Side-chain swaps in a nanobody modelled against an actinomycete monooxygenase

The target is a protein from Actinomycetes annotated as an antibiotic biosynthesis monooxygenase. The site considered here combines a helical stretch, neighbouring strands and a loop, and it displays both hydrophobic and charged side chains.

Target sequence: MSGEVRVLVHHHAEEPEEIRRAYHEVSSALAGVPGMLGNELLESVAGRPGFVVLSRWRDLRSFLAWEQGAEHRRSTAPLRPYQDRDLPVPYAIYQVSAAY

Starting nanobody sequence: QVQLVESGGGSVQAGGSLRLSCAASGKTYSIFKLGWFRQAPGKEREGVAALIVLDGSTYYADSVKGRFTVSLDNAKNTVYLQMNSLKPEDTALYYCAAIVGLFEEALDPDEYDYWGQGTQVTVSA

Computed backbone of the complex, before any changes:
């Protein structure tokens, strides 16, 4: 847990089902990505409407290696149009500092 | 909500060097990638060099590898392009640009969110 990385990317669409479909398409293509521990689609139940894709990574290096690679562009293409660019920053990257 | 201002352009003879600067201001903490682009008269804007702010990883177009170096001074929020061994074909208007999202192609100008106004580089034969 310590040293692991969480990447959160905010998404929004007029039709929420578009994001759900795109998420399943992307996630089905992510099997075997080195250092990826898993991912989730989180739907807002209060506050800003929309979704967060939360991915979990063994370390920052693993995430950056994937983000920099050519294969990720192909794999994430269905979701990228839905990134919530109305936010000042549509993403956040955290390192796990503590866990219980 | 990022502003980018380029400087350092000018005229040099082939084989010469120039260093371009790009000062970033505003919500600079939001920047994920910084890139340099160029556009020669009658041509499409093209990617030259880029870096990932978080770890300093760099990308270069094949035409400039070994001659150009991109770097970042985080304390000054300034990205640089050191251009060595300049050729007449490097003549162009050079732009600084920034990406604030994830998963975007580093050298594709259509992927960049914020742009500077450009600085002219002219290389004489």
């Amino acid at each position: 847990m310590s040293g692991e990385v969480r990447v959160l990317v905010h998404h929004h669409a007029e039709e929420p089902e578009e994001i759900r479909r795109a998420y399943h398409e992307v996630s089905s293509a992510l099997a075997g990505v080195p250092g990826m521990l898993g991912n989730e689609l989180l739907e807002s139940v209060a506050g800003r409407p929309g979704f967060v894709v939360l991915s979990r990574w063994r370390d920052l290096r693993s995430f950056l290696a994937w983000e920099q690679g050519a294969e990720h562009r192909r794999s994430t293409a269905p979701l990228r149009p839905y990134q919530d660019r109305d936010l000042p920053v549509p993403y956040a990257i955290y390192q796990v500092s503590a866990a219980y | 909500q990022v502003q980018l201002v380029e400087s350092g352009g000018g005229s040099v003879q082939a084989g010469g060097s120039l260093r371009l600067s790009c000062a970033a201001s505003g919500k600079t903490y939001s920047i994920f990638k910084l890139g340099w682009f160029r556009q020669a008269p009658g041509k499409e804007r093209e990617g030259v060099a880029a870096l990932i702010v978080l770890d300093g990883s760099t990308y270069y177009a094949d035409s400039v590898k070994g001659r150009f170096t991109v770097s970042l001074d985080n304390a000054k929020n300034t990205v640089y392009l050191q251009m060595n061994s300049l050729k007449p074909e490097d003549t162009a208007l050079y732009y600084c640009a920034a990406i604030v999202g994830l998963f975007e192609e580093a050298l594709d100008p259509d992927e960049y969110d914020y742009w500077g106004q450009g600085t002219q580089v002219t290389v004489s034969a």

Residues are numbered sequentially along each chain, without an antibody numbering scheme. Every structure and outcome here comes from computational prediction, and none from an experiment. Each trial alters the parent sequence, meaning the best design so far, and is compared with it.

Trial 1 makes the swap F103I in the nanobody's CDR3. The phenylalanine lies among target V9, F63, E67, H72, T76 and R80, and its backbone hydrogen bonds to E67 and H72. The predicted effect is negative, and the swap is dropped. The variant cannot be placed reliably on the target, so its contacts are unknown. Isoleucine branches right beside the backbone, which may suit this enclosed position poorly.

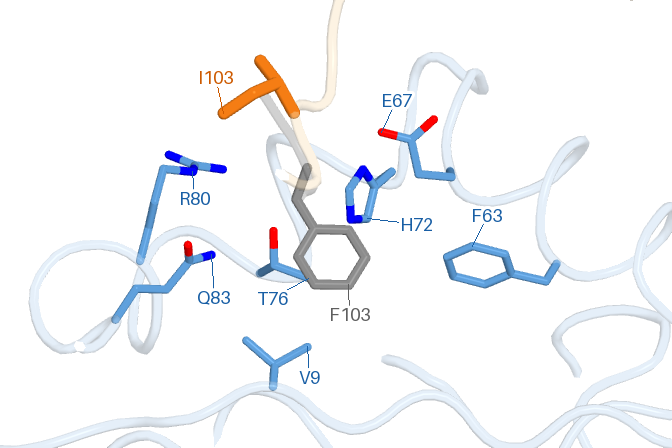
F103I is shown among target F63, E67, H72, T76 and R80, with the old side chain gray, the new one orange and target residues blue. Throughout, dashed lines are the polar contacts of just the one model drawn; the discussion ignores those that don't recur across predictions.

Trial 2 reverses a CDR3 charge with D113K, where the aspartate forms a salt bridge with target R85. The predicted effect is neutral, and the parent sequence stays. The lysine finds no stable partner, and binder S30 loses touch with target V89. This salt bridge appears dispensable.

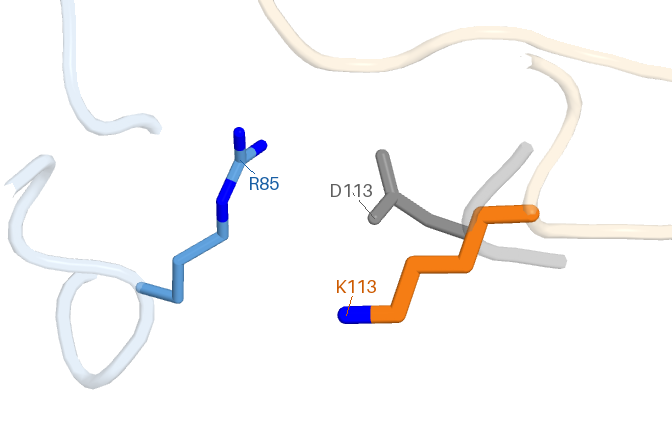
D113K is shown with target R85.

Trial 3 combines Y59F in CDR2 with G101K in CDR3. The tyrosine rests against target Q68, while the glycine only grazes target Q83, R85, P90 and Y91. Together they have a neutral predicted effect, and neither is kept. F59 preserves the Q68 contact, and K101 brings a positive charge near R85. Binder E104 loses its bridge to R85 and binder Y29 leaves target V89, while binder F32 reaches target L64. Gains and losses may cancel.

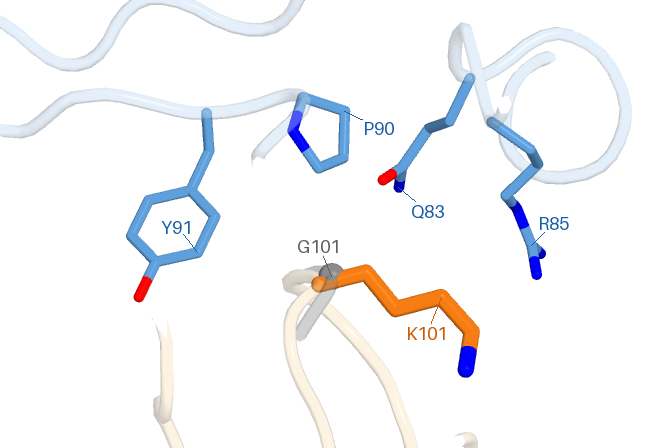
G101K is shown with target Q83, R85, P90 and Y91.

In trial 4, I31V shortens a CDR1 residue that only brushes target Y91. The prediction is essentially unchanged, so isoleucine stays. Valine is just as marginal a contact, suggesting that the lost carbon contributes little to the interface.

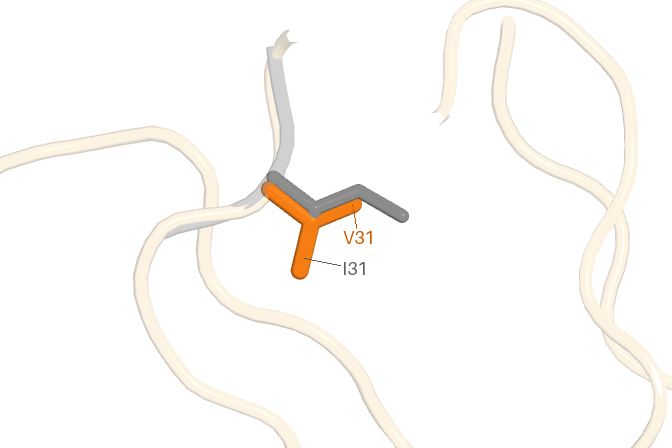
I31V is shown with no target residue near enough to be drawn.

Trial 5 introduces E111D in CDR3, at a glutamate that forms a salt bridge with target R73. The predicted effect is positive, and the variant becomes the parent sequence. Aspartate makes the same bridge, so the contacts alone do not explain the gain. A shorter, less flexible side chain may hold the charge in place more easily.

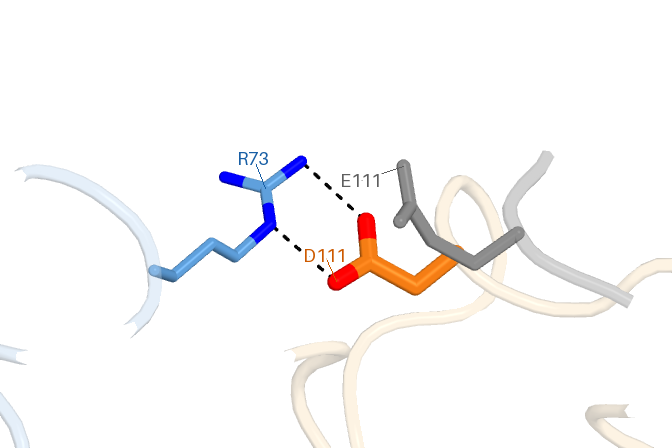
E111D is shown with target R73.

Trial 6 pairs S30Y in CDR1 with D111Y. The serine touches target V89, and the aspartate bridges to target R73. Here the predicted effect is negative, and both swaps are discarded. Y30 keeps the V89 contact and makes a backbone hydrogen bond to target Y91, but Y111 gives up the bridge and scarcely reaches target R80. Binder Y59 gains a hydrogen bond to target Q68, and binder F103 leaves target T76. Either the lost charge or the added bulk could be responsible.

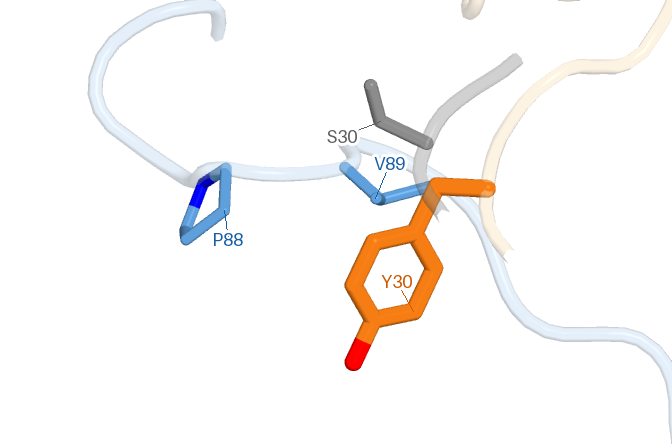
S30Y is shown with target P88 and V89.

Trial 7 tests S30F alone, again replacing the serine beside target V89. Its predicted effect is negative, so serine remains. The phenylalanine touches target P88 as well as V89, yet the extra contact brings no benefit. With an aromatic ring here in both this variant and the previous one, a small residue seems better suited to this loop.

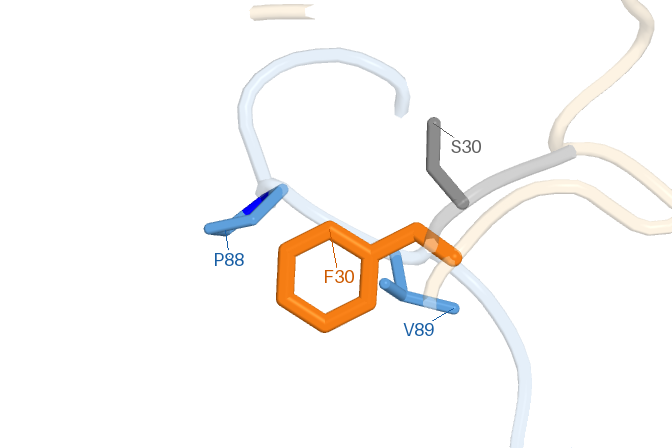
S30F is shown with target P88 and V89.

Trial 8 makes the CDR3 swap E104Y. In the current parent sequence, the glutamate forms salt bridges with target R80 and R85. The predicted effect is strongly positive, and the swap is carried forward. Tyrosine lies against target R80, Q83 and R85, with hydrogen bonds to R85 and the backbone of R80. Arginine offers a long aliphatic stem and a flat charged end, both good partners for an aromatic ring. That broad contact probably outweighs salt bridges, which must compete with water.

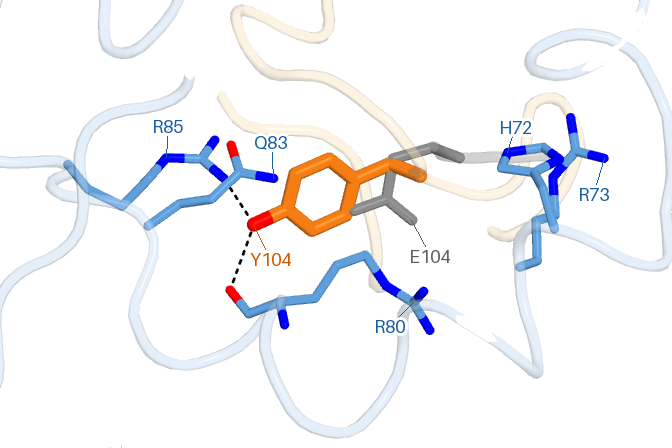
E104Y is shown with target H72, R73, R80, Q83 and R85.

Trial 9 examines F103L. The phenylalanine now contacts target F63, W66, E67, H72 and T76, with backbone hydrogen bonds to E67 and R80. The predicted effect is neutral, leaving the parent sequence in place. Leucine retains both bonds and the packing against W66, H72 and T76, so a ring seems unnecessary. Like phenylalanine, it branches farther from the backbone than isoleucine does, although isoleucine was tried in an earlier background.

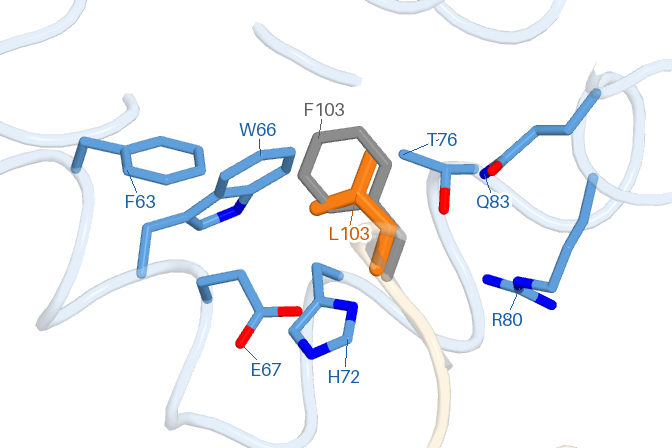
F103L is shown with target F63, W66, E67, H72, T76, R80 and Q83.

In trial 10, F32S replaces a CDR1 ring that sits against target E67 and Y91. A large negative effect is predicted, and the swap is rejected. Serine touches only Y91. Binder S57 loses a hydrogen bond to target Q68, binder Y59 trades packing there for a hydrogen bond, and the backbone of binder F103 and Y104 bonds to target H72. Serine is probably too small to fill the space, allowing the surrounding loops to shift.

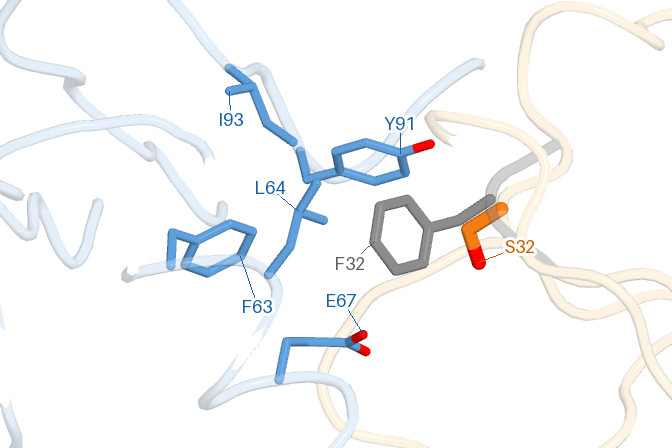
F32S is shown with target F63, L64, E67, Y91 and I93.

Trial 11 enlarges a CDR3 side chain with L102F. The leucine contacts target F63 and Y91, and its backbone hydrogen bonds to target Q83. The predicted effect is strongly negative, so leucine is retained. The ring keeps those contacts and also reaches target V7, V9 and I93. However, binder Y104 comes away from target Q83 and R85, and binder S57 loses its bond to target Q68. Fitting the ring into this hydrophobic pocket appears to displace more valuable contacts.

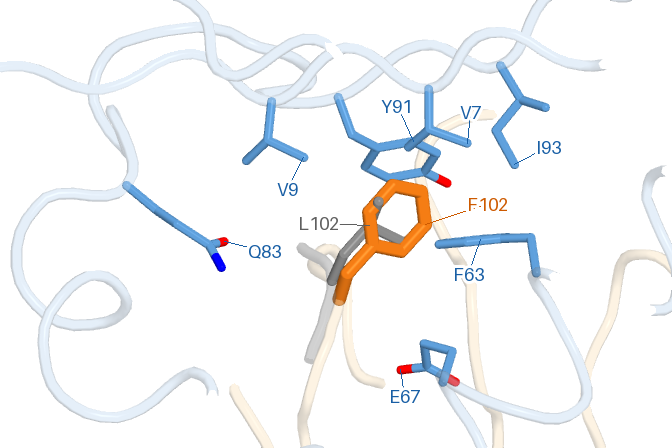
L102F is shown with target V7, V9, F63, E67, Q83, Y91 and I93.

Trial 12 combines F103L with D113N. The phenylalanine sits among target F63, W66, E67, H72 and T76, and the aspartate bridges to target R85. For the pair, the predicted effect is positive, and both swaps enter the parent sequence. L103 keeps its backbone bonds and all that packing except F63. N113 rests against R85, and binder D111 gains a backbone hydrogen bond to the same arginine. Since F103L alone is neutral, the gain probably comes from D113N or from the combination, perhaps by letting the loop settle around R85.

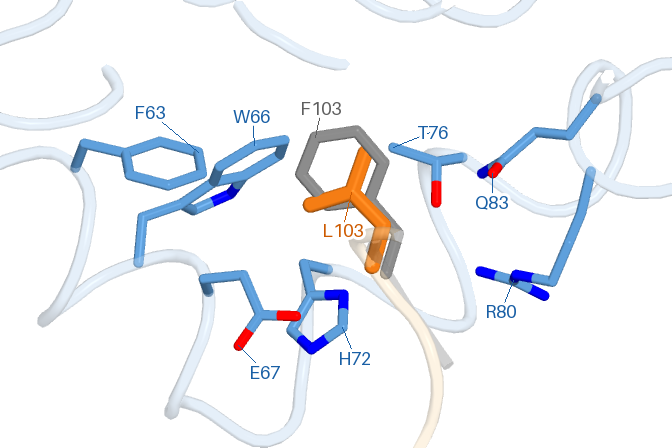
F103L is shown with target F63, W66, E67, H72, T76, R80 and Q83.

Trial 13 places V100F in CDR3, where the valine touches target P90 and makes a backbone hydrogen bond to target R85. The predicted effect is negative and large, and the swap is abandoned. Phenylalanine loses the bond and only skims target P88 through Y91, while binder N113 parts from R85. The ring is probably too bulky to let the backbone approach closely.

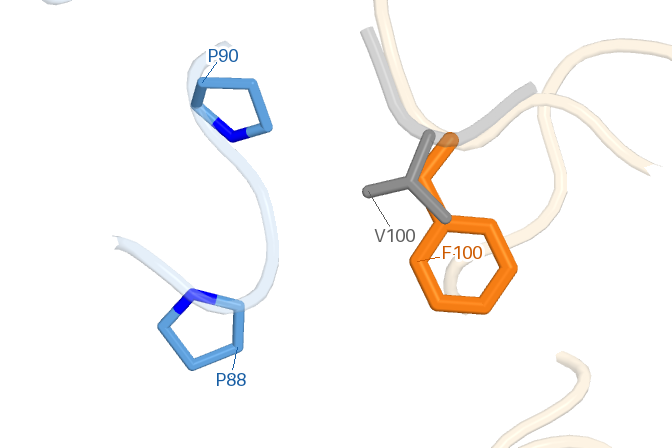
V100F is shown with target P88 and P90.

Trial 14, Y104G, removes the binder side chain that lies against target R80, Q83 and R85 and hydrogen bonds to R85. A strongly negative effect is predicted, and tyrosine stays. No dependable bound arrangement emerges for the variant. Glycine presumably both leaves this surface uncovered and makes CDR3 more flexible.

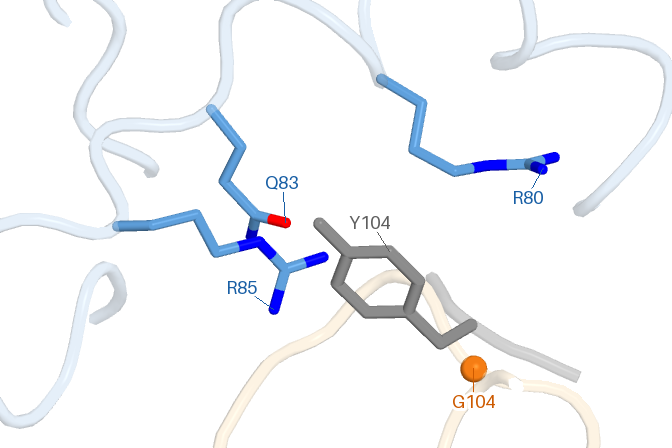
Y104G is shown with target R80, Q83 and R85.

Trial 15 applies D108R to a CDR3 aspartate that forms a salt bridge with target R73. The predicted effect is neutral, and the swap is not adopted. The new arginine lies against R73 despite their like charges. Packing may offset the repulsion, or binder D111 may already satisfy R73 well enough.

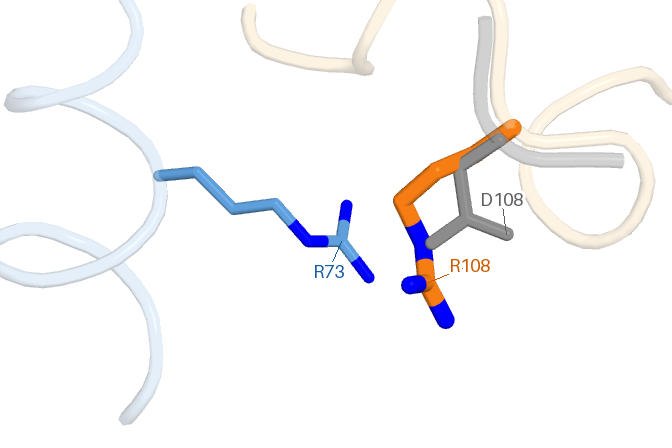
D108R is shown with target R73.

Trial 16 joins L102M to Y104Q. The leucine now contacts target V9, F63, Y91 and I93 and bonds through its backbone to Q83, while the tyrosine covers target R80, Q83 and R85. Their joint predicted effect is strongly negative, and neither is kept. Methionine makes only glancing contacts, and glutamine touches R80 and forms a backbone bond to target E67. Binder S30 and V100 lose backbone bonds to target Y91 and R85, respectively. The loop seems to lose its seating, though this trial cannot apportion the loss between the swaps.

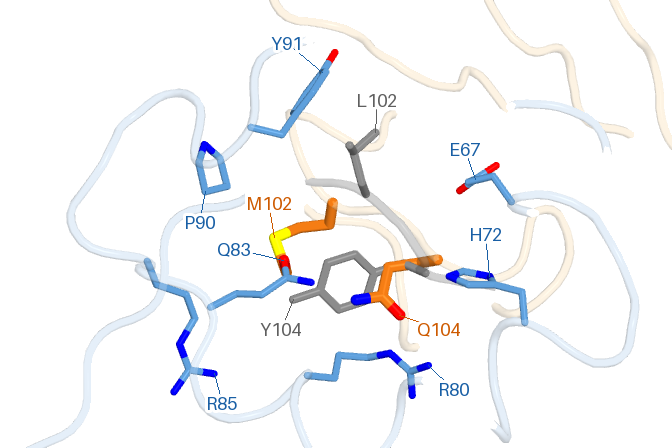
L102M and Y104Q are shown with target E67, H72, R80, Q83, R85, P90 and Y91.

Trial 17 isolates Y104Q, replacing the same ring against target R80, Q83 and R85. The predicted effect is negative, though less so than for the pair, and the parent sequence stands. Glutamine makes little contact, and binder V100, D111 and N113 all lose their hold on R85. A flexible polar side chain apparently cannot support this region as the ring does. The comparison also suggests that L102M adds a penalty of its own.

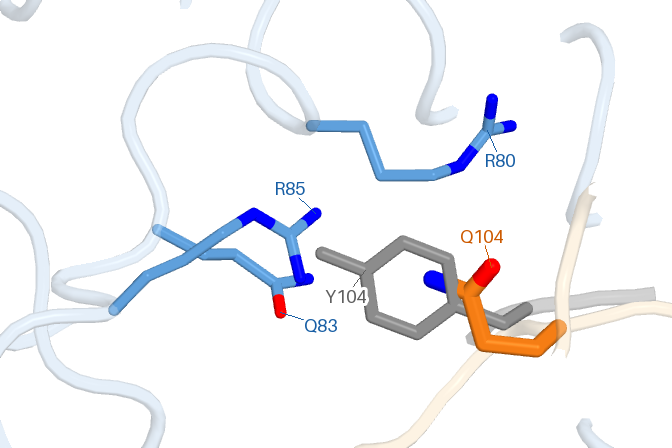
Y104Q is shown with target R80, Q83 and R85.

In trial 18, F32H changes the CDR1 ring that touches target E67 and Y91. The predicted effect is neutral, so phenylalanine remains. Histidine hydrogen bonds to E67, and binder Y59 gains a bond to target Q68, while binder L54, V100 and L103 lose contacts with target L60, R85 and E67, respectively. Set beside the serine result, this suggests that a ring of adequate size matters more than strict hydrophobicity.

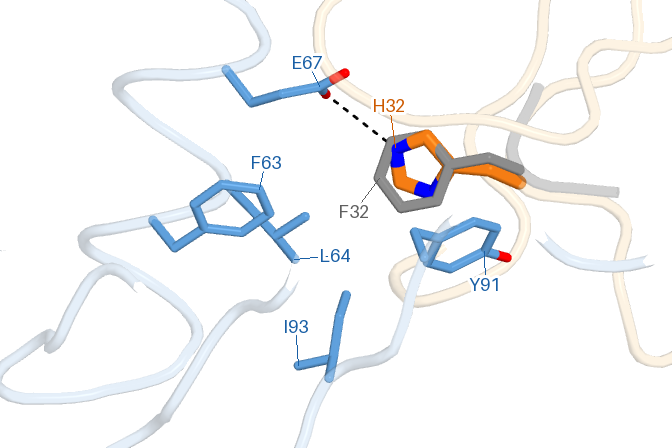
F32H is shown with target F63, L64, E67, Y91 and I93.

Trial 19 makes Y104F, removing the hydroxyl from the tyrosine that covers target R80, Q83 and R85 and hydrogen bonds to R85. The prediction hardly moves, and tyrosine is retained. Phenylalanine keeps the packing without the hydrogen bond, although binder Y59 leaves target Q68. Together with the glutamate, glutamine and glycine variants, this points to the ring as the useful feature.

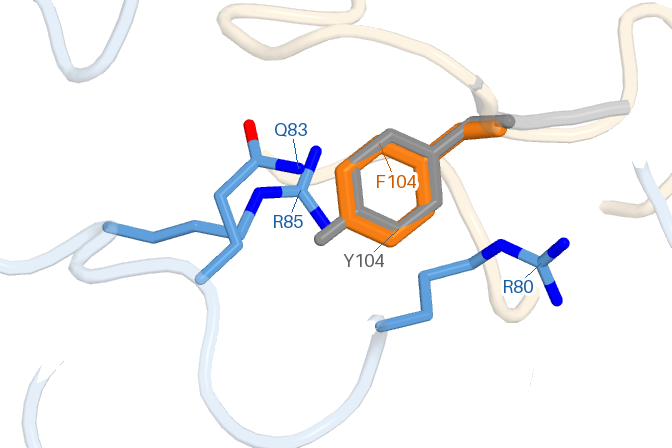
Y104F is shown with target R80, Q83 and R85.

The best design overall is the one from trial 12, carrying F103L, E104Y, E111D and D113N. Its interface is modelled with confidence, and its predicted advantage over the starting nanobody is large.

Final nanobody sequence: QVQLVESGGGSVQAGGSLRLSCAASGKTYSIFKLGWFRQAPGKEREGVAALIVLDGSTYYADSVKGRFTVSLDNAKNTVYLQMNSLKPEDTALYYCAAIVGLLYEALDPDDYNYWGQGTQVTVSA

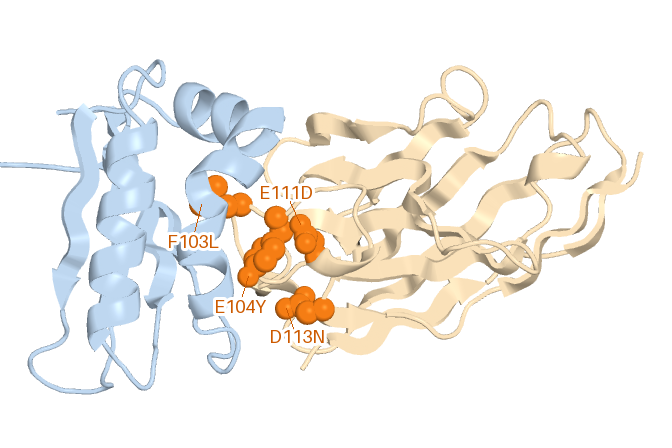
The whole final complex is shown with the target pale blue, the binder pale orange and the side chains that differ from the start as orange spheres.

The predictions favor a binder whose CDR3 fits the target closely from positions 100 to 104. Position 104 calls for an aromatic ring, tyrosine or phenylalanine, against target R80, Q83 and R85. Position 102 does best with leucine in the pocket formed by target V9, F63, Y91 and I93. Position 103 accepts leucine or phenylalanine beside target W66, H72 and T76, and a compact valine at 100 accompanies the backbone bond to R85. In CDR1, the predictions favor a ring at 32 beside target E67 and a small residue at 30.

Charge is useful only selectively. Aspartate is preferred to glutamate at binder position 111, facing target R73, whereas charge reversals at 108 and 113 are tolerated, and neutral asparagine at 113 is favored alongside L103. The swaps to avoid are those that put aromatic bulk at 30, 100 or 102, isoleucine at 103 or probably methionine at 102, and those that remove the ring at 32 or 104. In these models, touching more of the target is no advantage when it disturbs the fit of CDR3 around R85.